The target is a periplasmic divalent cation tolerance protein from Betaproteobacteria. Its site centres on the stretch from Leu74 to Glu80, where a helix ends in a loop, presenting backbone groups, acidic side chains and the rings of His77, Pro78 and Tyr79. Nearby lie a patch around Asp13 and strands bearing Tyr43, Trp45 and Glu54.

Target sequence: MSEILLVLTTLPDADSAAALGARLVEERLAACVNILAPCASVYRWQGRVETATEVPLLIKTSAARYAALETAILAEHPYELPEIVAVPVQRGLPGYLDWVSTETAPG

The binder is a 79-residue miniprotein that meets the site mainly with its second and third helices.

Starting sequence: NEVEEIERYWSPEEKREEYQRLEVEFARLFREARGDPELRRAIKSAVRYLRRAGPTAEGIVTARRMLRILEEIYRARNQ

Backbone model:
Amino acid sequence: MSEILLVLTTLPDADSAAALGARLVEERLAACVNILAPCASVYRWQGRVETATEVPLLIKTSAARYAALETAILAEHPYELPEIVAVPVQRGLPGYLDWVSTETAPG
Amino acid sequence: NEVEEIERYWSPEEKREEYQRLEVEFARLFREARGDPELRRAIKSAVRYLRRAGPTAEGIVTARRMLRILEEIYRARNQ
Repeated sequence: MSEILLVLTTLPDADSAAALGARLVEERLAACVNILAPCASVYRWQGRVETATEVPLLIKTSAARYAALETAILAEHPYELPEIVAVPVQRGLPGYLDWVSTETAPG
Repeated sequence: NEVEEIERYWSPEEKREEYQRLEVEFARLFREARGDPELRRAIKSAVRYLRRAGPTAEGIVTARRMLRILEEIYRARNQ
């Protein structure tokens, strides 16, 4: 079966997260997007330690769709350098992983 | 004078709250401006400015002005 990825990105608010998540599923770039509770992000930016509130998204997709997924996130994200990281799913319920592959297959 | 008012009277918490509000408003306008690449580029530049400035009085005042201008452009193009 295709390799399944768990992809993390963040957005500044829940409405932005919901809009992106819906678009990714509608375009079959993701099988499922979890929109998490807001979190406090602490990071260093341009020599200062900054704090912000962000809404994380956990995106389930196939490795075959990742490049298109990344492009879609970049196109719809208000930041010039959005957080986008992916990890391969090493183990999962086979029927669930099959479902993710099916829902992200073209056509 | 607006910068001095914020520096003098606002707590760090009030500045962080206004910073967050501005980020949310730019994100909303960015979504609304879908289909207008020029306006979207300008919004991204404003967001970059705000994120570099952080929740400072000057950052807040400047970003508020940028948001008002960008909202006016959006309304003019979407009457």

All structures here are predicted, and every outcome is computed from them rather than measured. Each step makes substitutions in the template, the best design so far.

## Step 1: Positions 20 and 55

What happens with leucine in place of Gln20 and asparagine in place of Pro55? Gln20, on the binder's second helix, hydrogen-bonds to the target backbone at Pro12 and Thr53. Pro55, in a binder loop, grazes target Glu50.

Result: The variant is far inferior by the score, with no reliable placement on the target. Leucine cannot make side-chain hydrogen bonds and losing proline may loosen the loop, but the cause is unresolved.

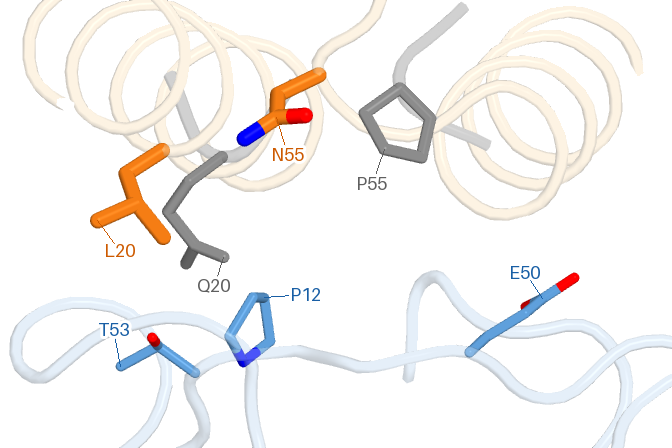
Leucine in place of Gln20 and asparagine in place of Pro55, with old side chains gray, new ones orange, and target Pro12, Glu50 and Thr53 blue. Each close-up shows one of several predicted models, with close polar atoms joined by dashes; the text counts only contacts that most of the models share.

## Step 2: Positions 24, 44 and 47

How about serine in place of Val24, arginine in place of Lys44 and isoleucine in place of Val47? On the second helix, Val24 rests against target Asp13. On the third, Lys44 meets target Pro78 and Glu80, and Val47 meets target Tyr79.

Result: Superior by the score, this becomes the template. Ser24 hydrogen-bonds to target Asp13, Arg44 adds hydrogen bonds to the target backbone at Leu74 and His77, and Ile47 reaches Pro78 as well as Tyr79. Better polar pairing and fuller packing may both contribute, although binder Gln20 loses its bond to Thr53.

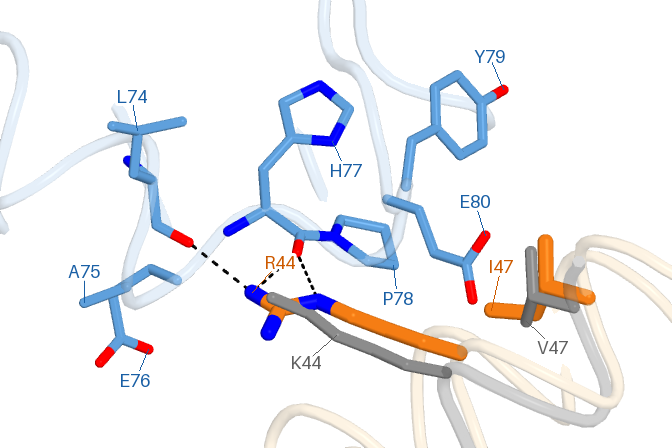
Arginine in place of Lys44 and isoleucine in place of Val47, beside target Leu74 through Glu80.

## Step 3: Positions 30 and 47

What comes of histidine in place of Phe30 and arginine in place of Ile47? Phe30, on the second helix, lies against target Glu76, His77 and Pro78, while Ile47 covers Pro78 and Tyr79.

Result: By the score this is far inferior, and its position on the target is uncertain. Both substitutions bring polar groups to what is probably a hydrophobic seat around target Pro78.

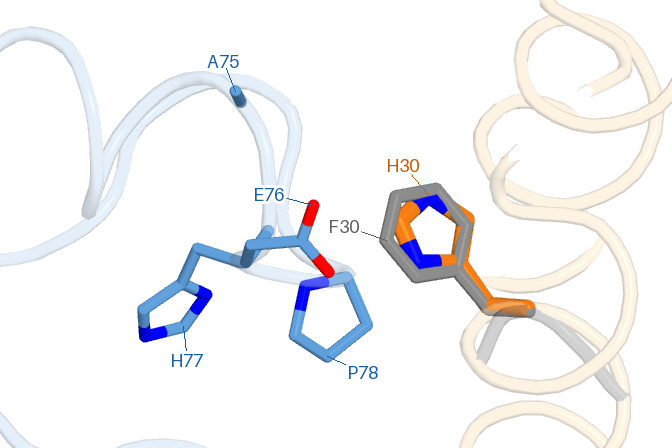
Histidine in place of Phe30, overlaid on the template's pose near target Ala75 through Pro78.

## Step 4: Positions 34 and 44

How does the binder fare with lysine in place of Arg34 and leucine in place of Arg44? Its loop residue Arg34 forms a salt bridge with target Glu76, close to the like-charged target Arg23. Arg44 bonds to the target backbone at Leu74 and His77.

Result: No dependable complex emerges, and the design is far inferior by the score. Lysine keeps its position's charge while leucine forfeits the hydrogen bonds, making leucine the likelier, though unproven, cause.

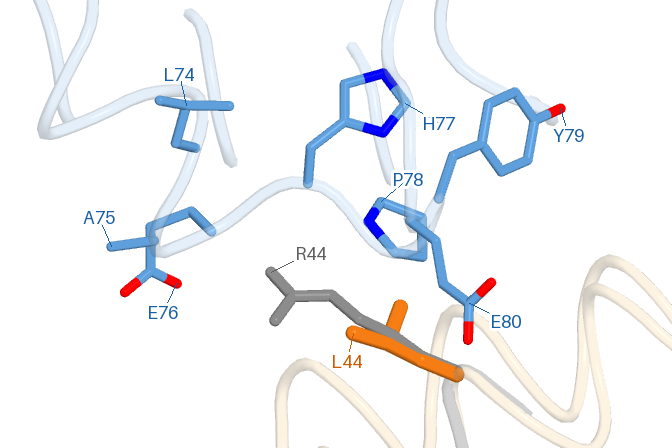
Leucine in place of Arg44, overlaid on the template's pose beside target Leu74 through Glu80.

## Step 5: Positions 30 and 40

What about leucine in place of Phe30 and valine in place of Arg40? Phe30 covers target Glu76 through Pro78. Arg40, on the third helix, bonds to the backbone of target Ala75 and pairs with Glu76.

Result: The pair is far inferior by the score and yields no trustworthy pose. Losing the broad ring, the salt bridge or both could explain it.

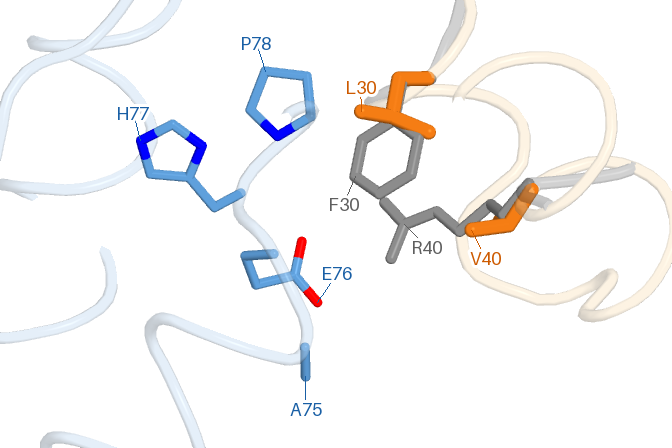
Leucine in place of Phe30 and valine in place of Arg40, overlaid on the template's pose near target Ala75 through Pro78.

## Step 6: Positions 34 and 40

What follows from tyrosine in place of Arg34 and lysine in place of Arg40? Both arginines form salt bridges with target Glu76, and Arg40 also bonds to the Ala75 backbone.

Result: This design is inferior by the score. Lys40 keeps the backbone bond, but Tyr34 finds no lasting partner and neither pairs with target Glu76, suggesting that charge pairing there matters.

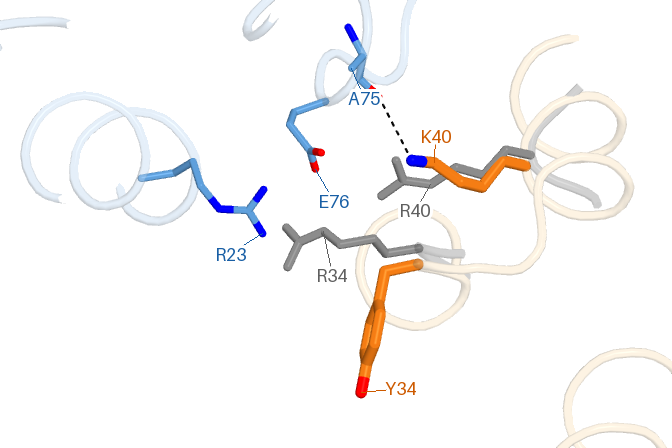
Tyrosine in place of Arg34 and lysine in place of Arg40, with target Arg23, Ala75 and Glu76.

## Step 7: Positions 23, 44 and 47

What is the effect of histidine in place of Glu23, aspartate in place of Arg44 and methionine in place of Ile47? Glu23, on the second helix, touches target Pro12 and hydrogen-bonds to Tyr79. Arg44 holds the target backbone, and Ile47 sits against Pro78 and Tyr79.

Result: The combination is far inferior by the score, without a credible docking. Aspartate puts a negative charge near target Glu80, so repulsion plausibly contributes.

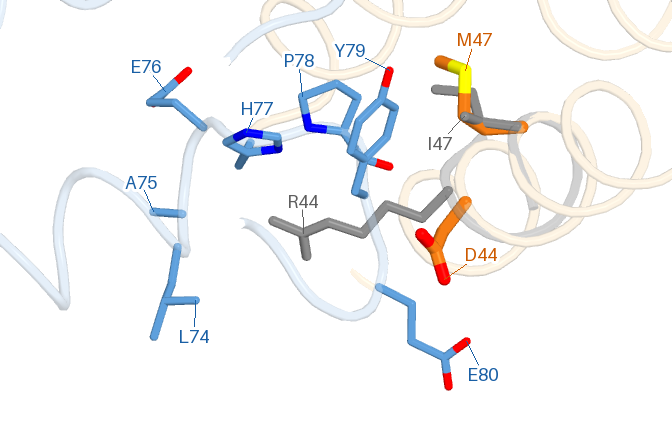
Aspartate in place of Arg44 and methionine in place of Ile47, beside target Leu74 through Glu80.

## Step 8: Positions 31 and 44

How do histidine in place of Arg31 and lysine in place of Arg44 fare? Arg31, on the second helix, touches target Asp15 and hydrogen-bonds to Ser16. Arg44 bonds to the backbone of target Leu74 and His77.

Result: Far inferior by the score, the variant cannot be placed with confidence. The starting design forms an interface with Lys44, which casts some suspicion on losing Arg31, though the effects are not separated.

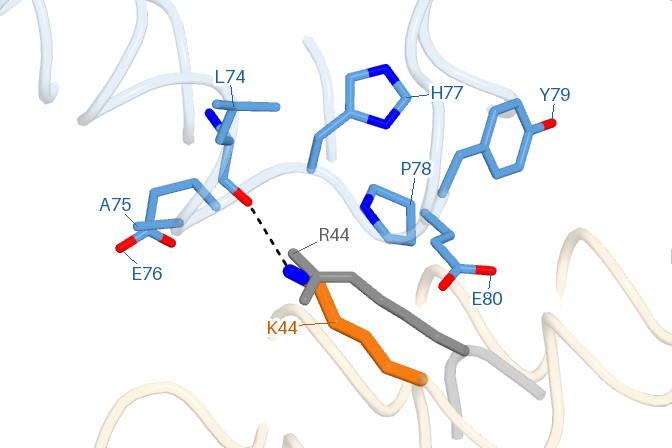
Lysine in place of Arg44, beside target Leu74 through Glu80.

## Step 9: Positions 19 and 20

What happens with lysine in place of Tyr19 and asparagine in place of Gln20? On the second helix, Tyr19 has no consistent target contact, while Gln20 bonds to the backbone of target Pro12.

Result: The design is superior by the score and becomes the template. Lys19 and Asn20 only brush target Thr51 and Thr53, respectively. Binder Ser24 gains packing against Asp13, while binder Glu23 loses its contacts with Pro12 and Tyr79. These shifts do not readily explain the gain.

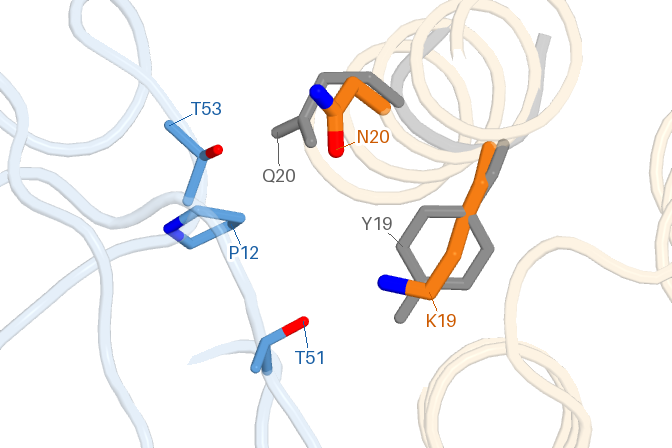
Lysine in place of Tyr19 and asparagine in place of Gln20, with target Pro12, Thr51 and Thr53.

## Step 10: Positions 30 and 48

What about arginine in place of Phe30 and leucine in place of Arg48? Phe30 rests on target Glu76 through Pro78. Arg48, on the binder's third helix, lies against target Glu80 in a salt bridge.

Result: By the score the variant is far inferior, and its pose is unreliable. A likely reading is a double mismatch, with charge facing a ring-rich surface and hydrocarbon facing an acid.

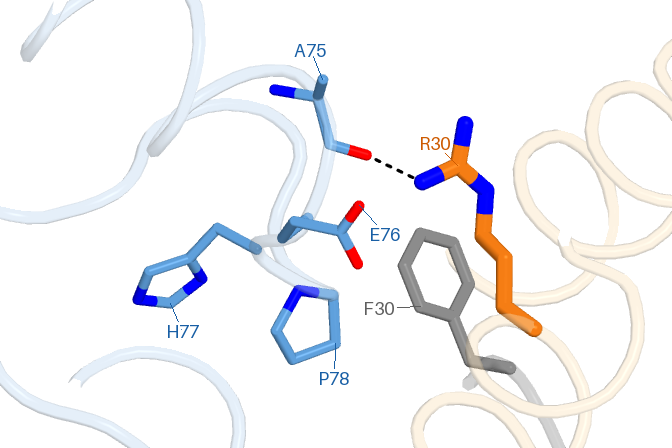
Arginine in place of Phe30, near target Ala75 through Pro78.

## Step 11: Positions 30, 31 and 52

What comes of glutamine in place of Phe30, methionine in place of Arg31 and valine in place of Arg52? Phe30 meets target Glu76 through Pro78, and Arg31 meets target Asp15 and Ser16. Arg52, on the third helix, bonds to the backbone of target Trp45, pairs with Glu50 and lies against the target's own Arg48.

Result: The prediction gives no convincing complex, and the design is far inferior by the score. Aromatic packing and polar bonds are removed together, so no single loss can be blamed.

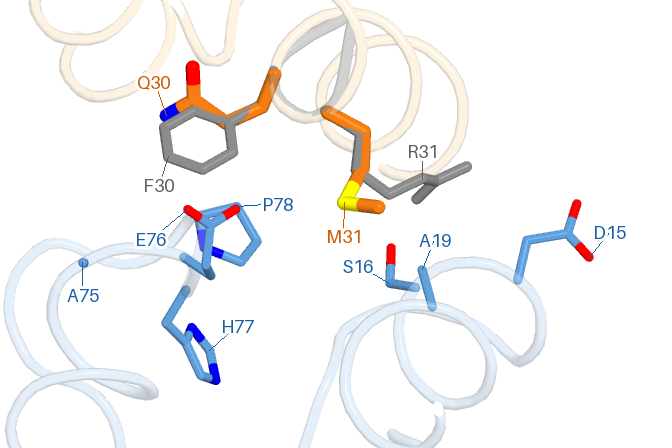
Glutamine in place of Phe30 and methionine in place of Arg31, overlaid on the template's pose near target Asp15, Ser16 and Ala75 through Pro78.

## Step 12: Positions 23 and 45

How does the binder respond to methionine in place of Glu23 and valine in place of Ser45? Glu23 now lacks a regular target partner, and Ser45, on the third helix, skims target Glu80.

Result: This pair is superior by the score and joins the template. Met23 lightly touches target Pro12 and Tyr79, Val45 still skims Glu80, and binder Arg51 loses hydrogen bonds to target Tyr43 and Tyr79. Removing a negative charge near an acidic site may help, but the contacts offer no clear explanation.

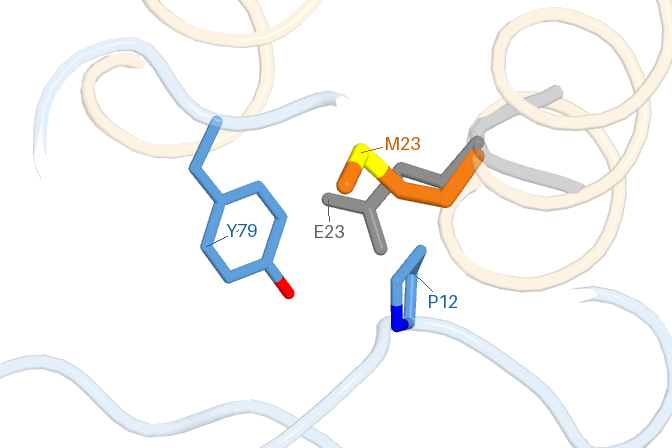
Methionine in place of Glu23, with target Pro12 and Tyr79.

## Step 13: Positions 20 and 51

What follows from aspartate in place of Asn20 and phenylalanine in place of Arg51? Asn20 grazes target Thr53. Arg51, on the third helix, forms a salt bridge with target Glu54 and leans on Tyr79.

Result: The variant is far inferior by the score. Asp20 still grazes Thr53, and Phe51 lies against target Tyr43 and Tyr79, but the salt bridge is gone. Both substitutions make the binder more negative, which probably suits this acidic site poorly.

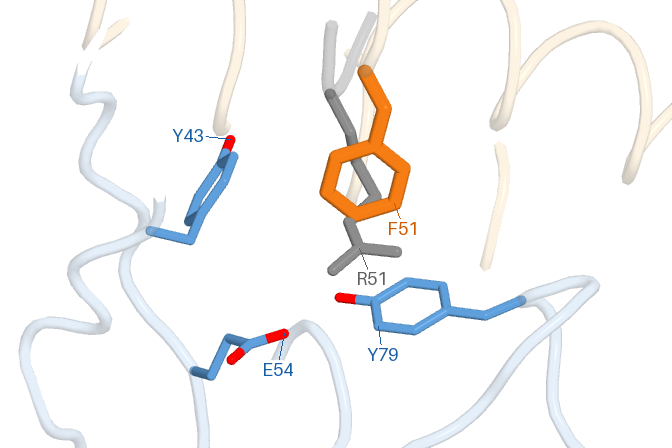
Phenylalanine in place of Arg51, with target Tyr43, Glu54 and Tyr79.

## Step 14: Positions 30 and 48

What is the effect of serine in place of Phe30 and histidine in place of Arg48? Phe30 spans target Glu76 through Pro78, and binder Arg48 pairs with target Glu80.

Result: By the score, this is far inferior. Ser30 scarcely reaches target Pro78, and His48 rests against target Trp45 instead of Glu80. Binder Ala27 now meets Pro78 and binder Arg40 bonds to the Glu76 backbone, apparently too little to compensate.

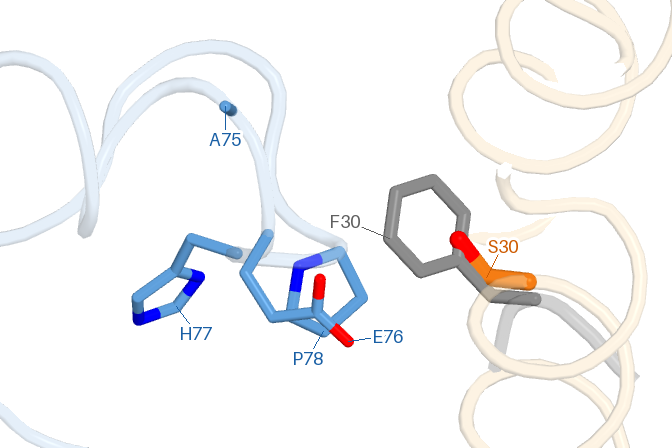
Serine in place of Phe30, near target Ala75 through Pro78.

## Step 15: Positions 48 and 51

How about alanine in place of Arg48 and tyrosine in place of Arg51? These binder arginines pair with target Glu80 and Glu54, respectively.

Result: The design is far inferior by the score. Ala48 hardly reaches Glu80, while Tyr51 contacts target Tyr43, Ala52 and Tyr79 and makes a backbone hydrogen bond with Tyr43. The added packing seems a poor trade for the salt bridges.

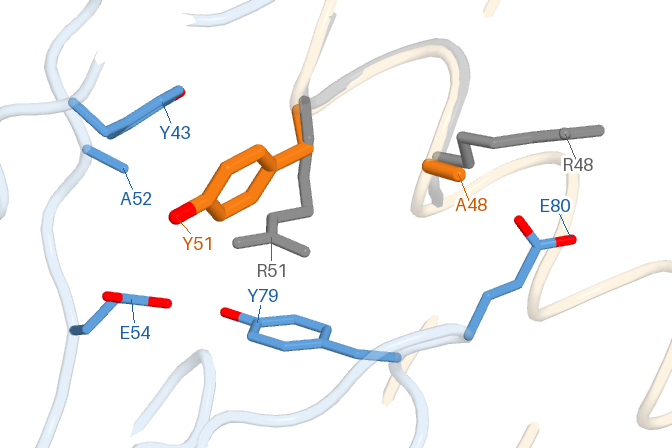
Alanine in place of Arg48 and tyrosine in place of Arg51, with target Tyr43, Glu54, Tyr79 and Glu80.

## Step 16: Positions 44 and 51

What happens with glycine in place of Arg44 and isoleucine in place of Arg51? In this template, Arg44 bonds to the target backbone at Leu74, Ala75 and His77 and lies along Pro78 through Glu80. Arg51 meets target Glu54 and Tyr79.

Result: Together they are far inferior by the score. Gly44 only brushes Pro78, Ile51 keeps Tyr79 but loses Glu54, and binder Arg48 switches from target Glu80 to Glu50. The lost polar bonds probably matter, and glycine may also weaken the helix.

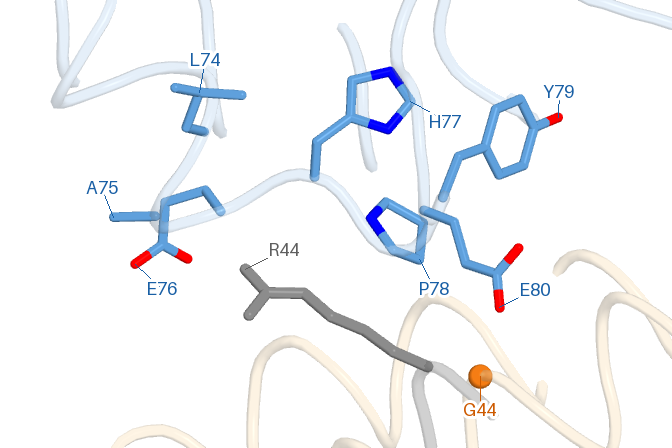
Glycine in place of Arg44, beside target Leu74 through Glu80.

## Step 17: Positions 31 and 52

What comes of threonine in place of Arg31 and phenylalanine in place of Arg52? Arg31 contacts target Asp15 and Ser16, while Arg52 now rests against target Trp45 and Gln46.

Result: This variant is far inferior by the score. Thr31 makes no lasting contact, and Phe52 settles against target Tyr43 and Trp45. Threonine is probably too short to reach Ser16, and losing positive charge at either position may also count.

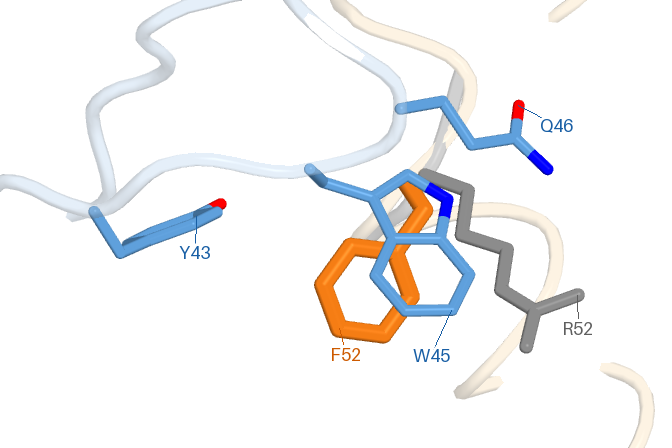
Phenylalanine in place of Arg52, with target Tyr43, Trp45 and Gln46.

## The design and its lessons

The best design is the template from step 12, far superior to the start by the score and with a confidently predicted interface. It carries Lys19, Asn20, Met23, Ser24, Arg44, Val45 and Ile47.

Final sequence: NEVEEIERYWSPEEKREEKNRLMSEFARLFREARGDPELRRAIRVAIRYLRRAGPTAEGIVTARRMLRILEEIYRARNQ

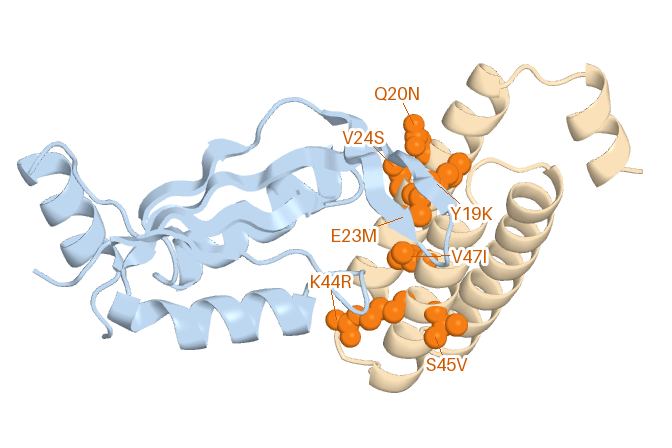
The final complex, with the target pale blue, the binder pale orange and side chains that differ from the start as orange spheres.

Because substitutions always come in groups here, preferences at single positions are inferences. The predictions favor a hydrophobic centre, with the binder's aromatic Phe30 and branched Ile47 against target Pro78 and its neighbours. Beside it they favor arginine at binder position 44, long enough to donate hydrogen bonds to the backbone where the target's helix ends.

Around that centre, they favor arginines facing acids: binder Arg34 and Arg40 at target Glu76, binder Arg48 at Glu80, binder Arg51 at Glu54, and binder Arg31 at Asp15 and neighbouring Ser16. At the edges of the final model, the binder's small polar Ser24 bonds to target Asp13, its Lys19 bonds to the Thr51 backbone, and its Arg52 rests on Trp45 and Gln46.

The predictions disfavor designs that shrink Phe30 or make it polar, put charge into the hydrophobic centre, or exchange the interface arginines for short, acidic or hydrophobic side chains, even when an aromatic replacement finds new packing.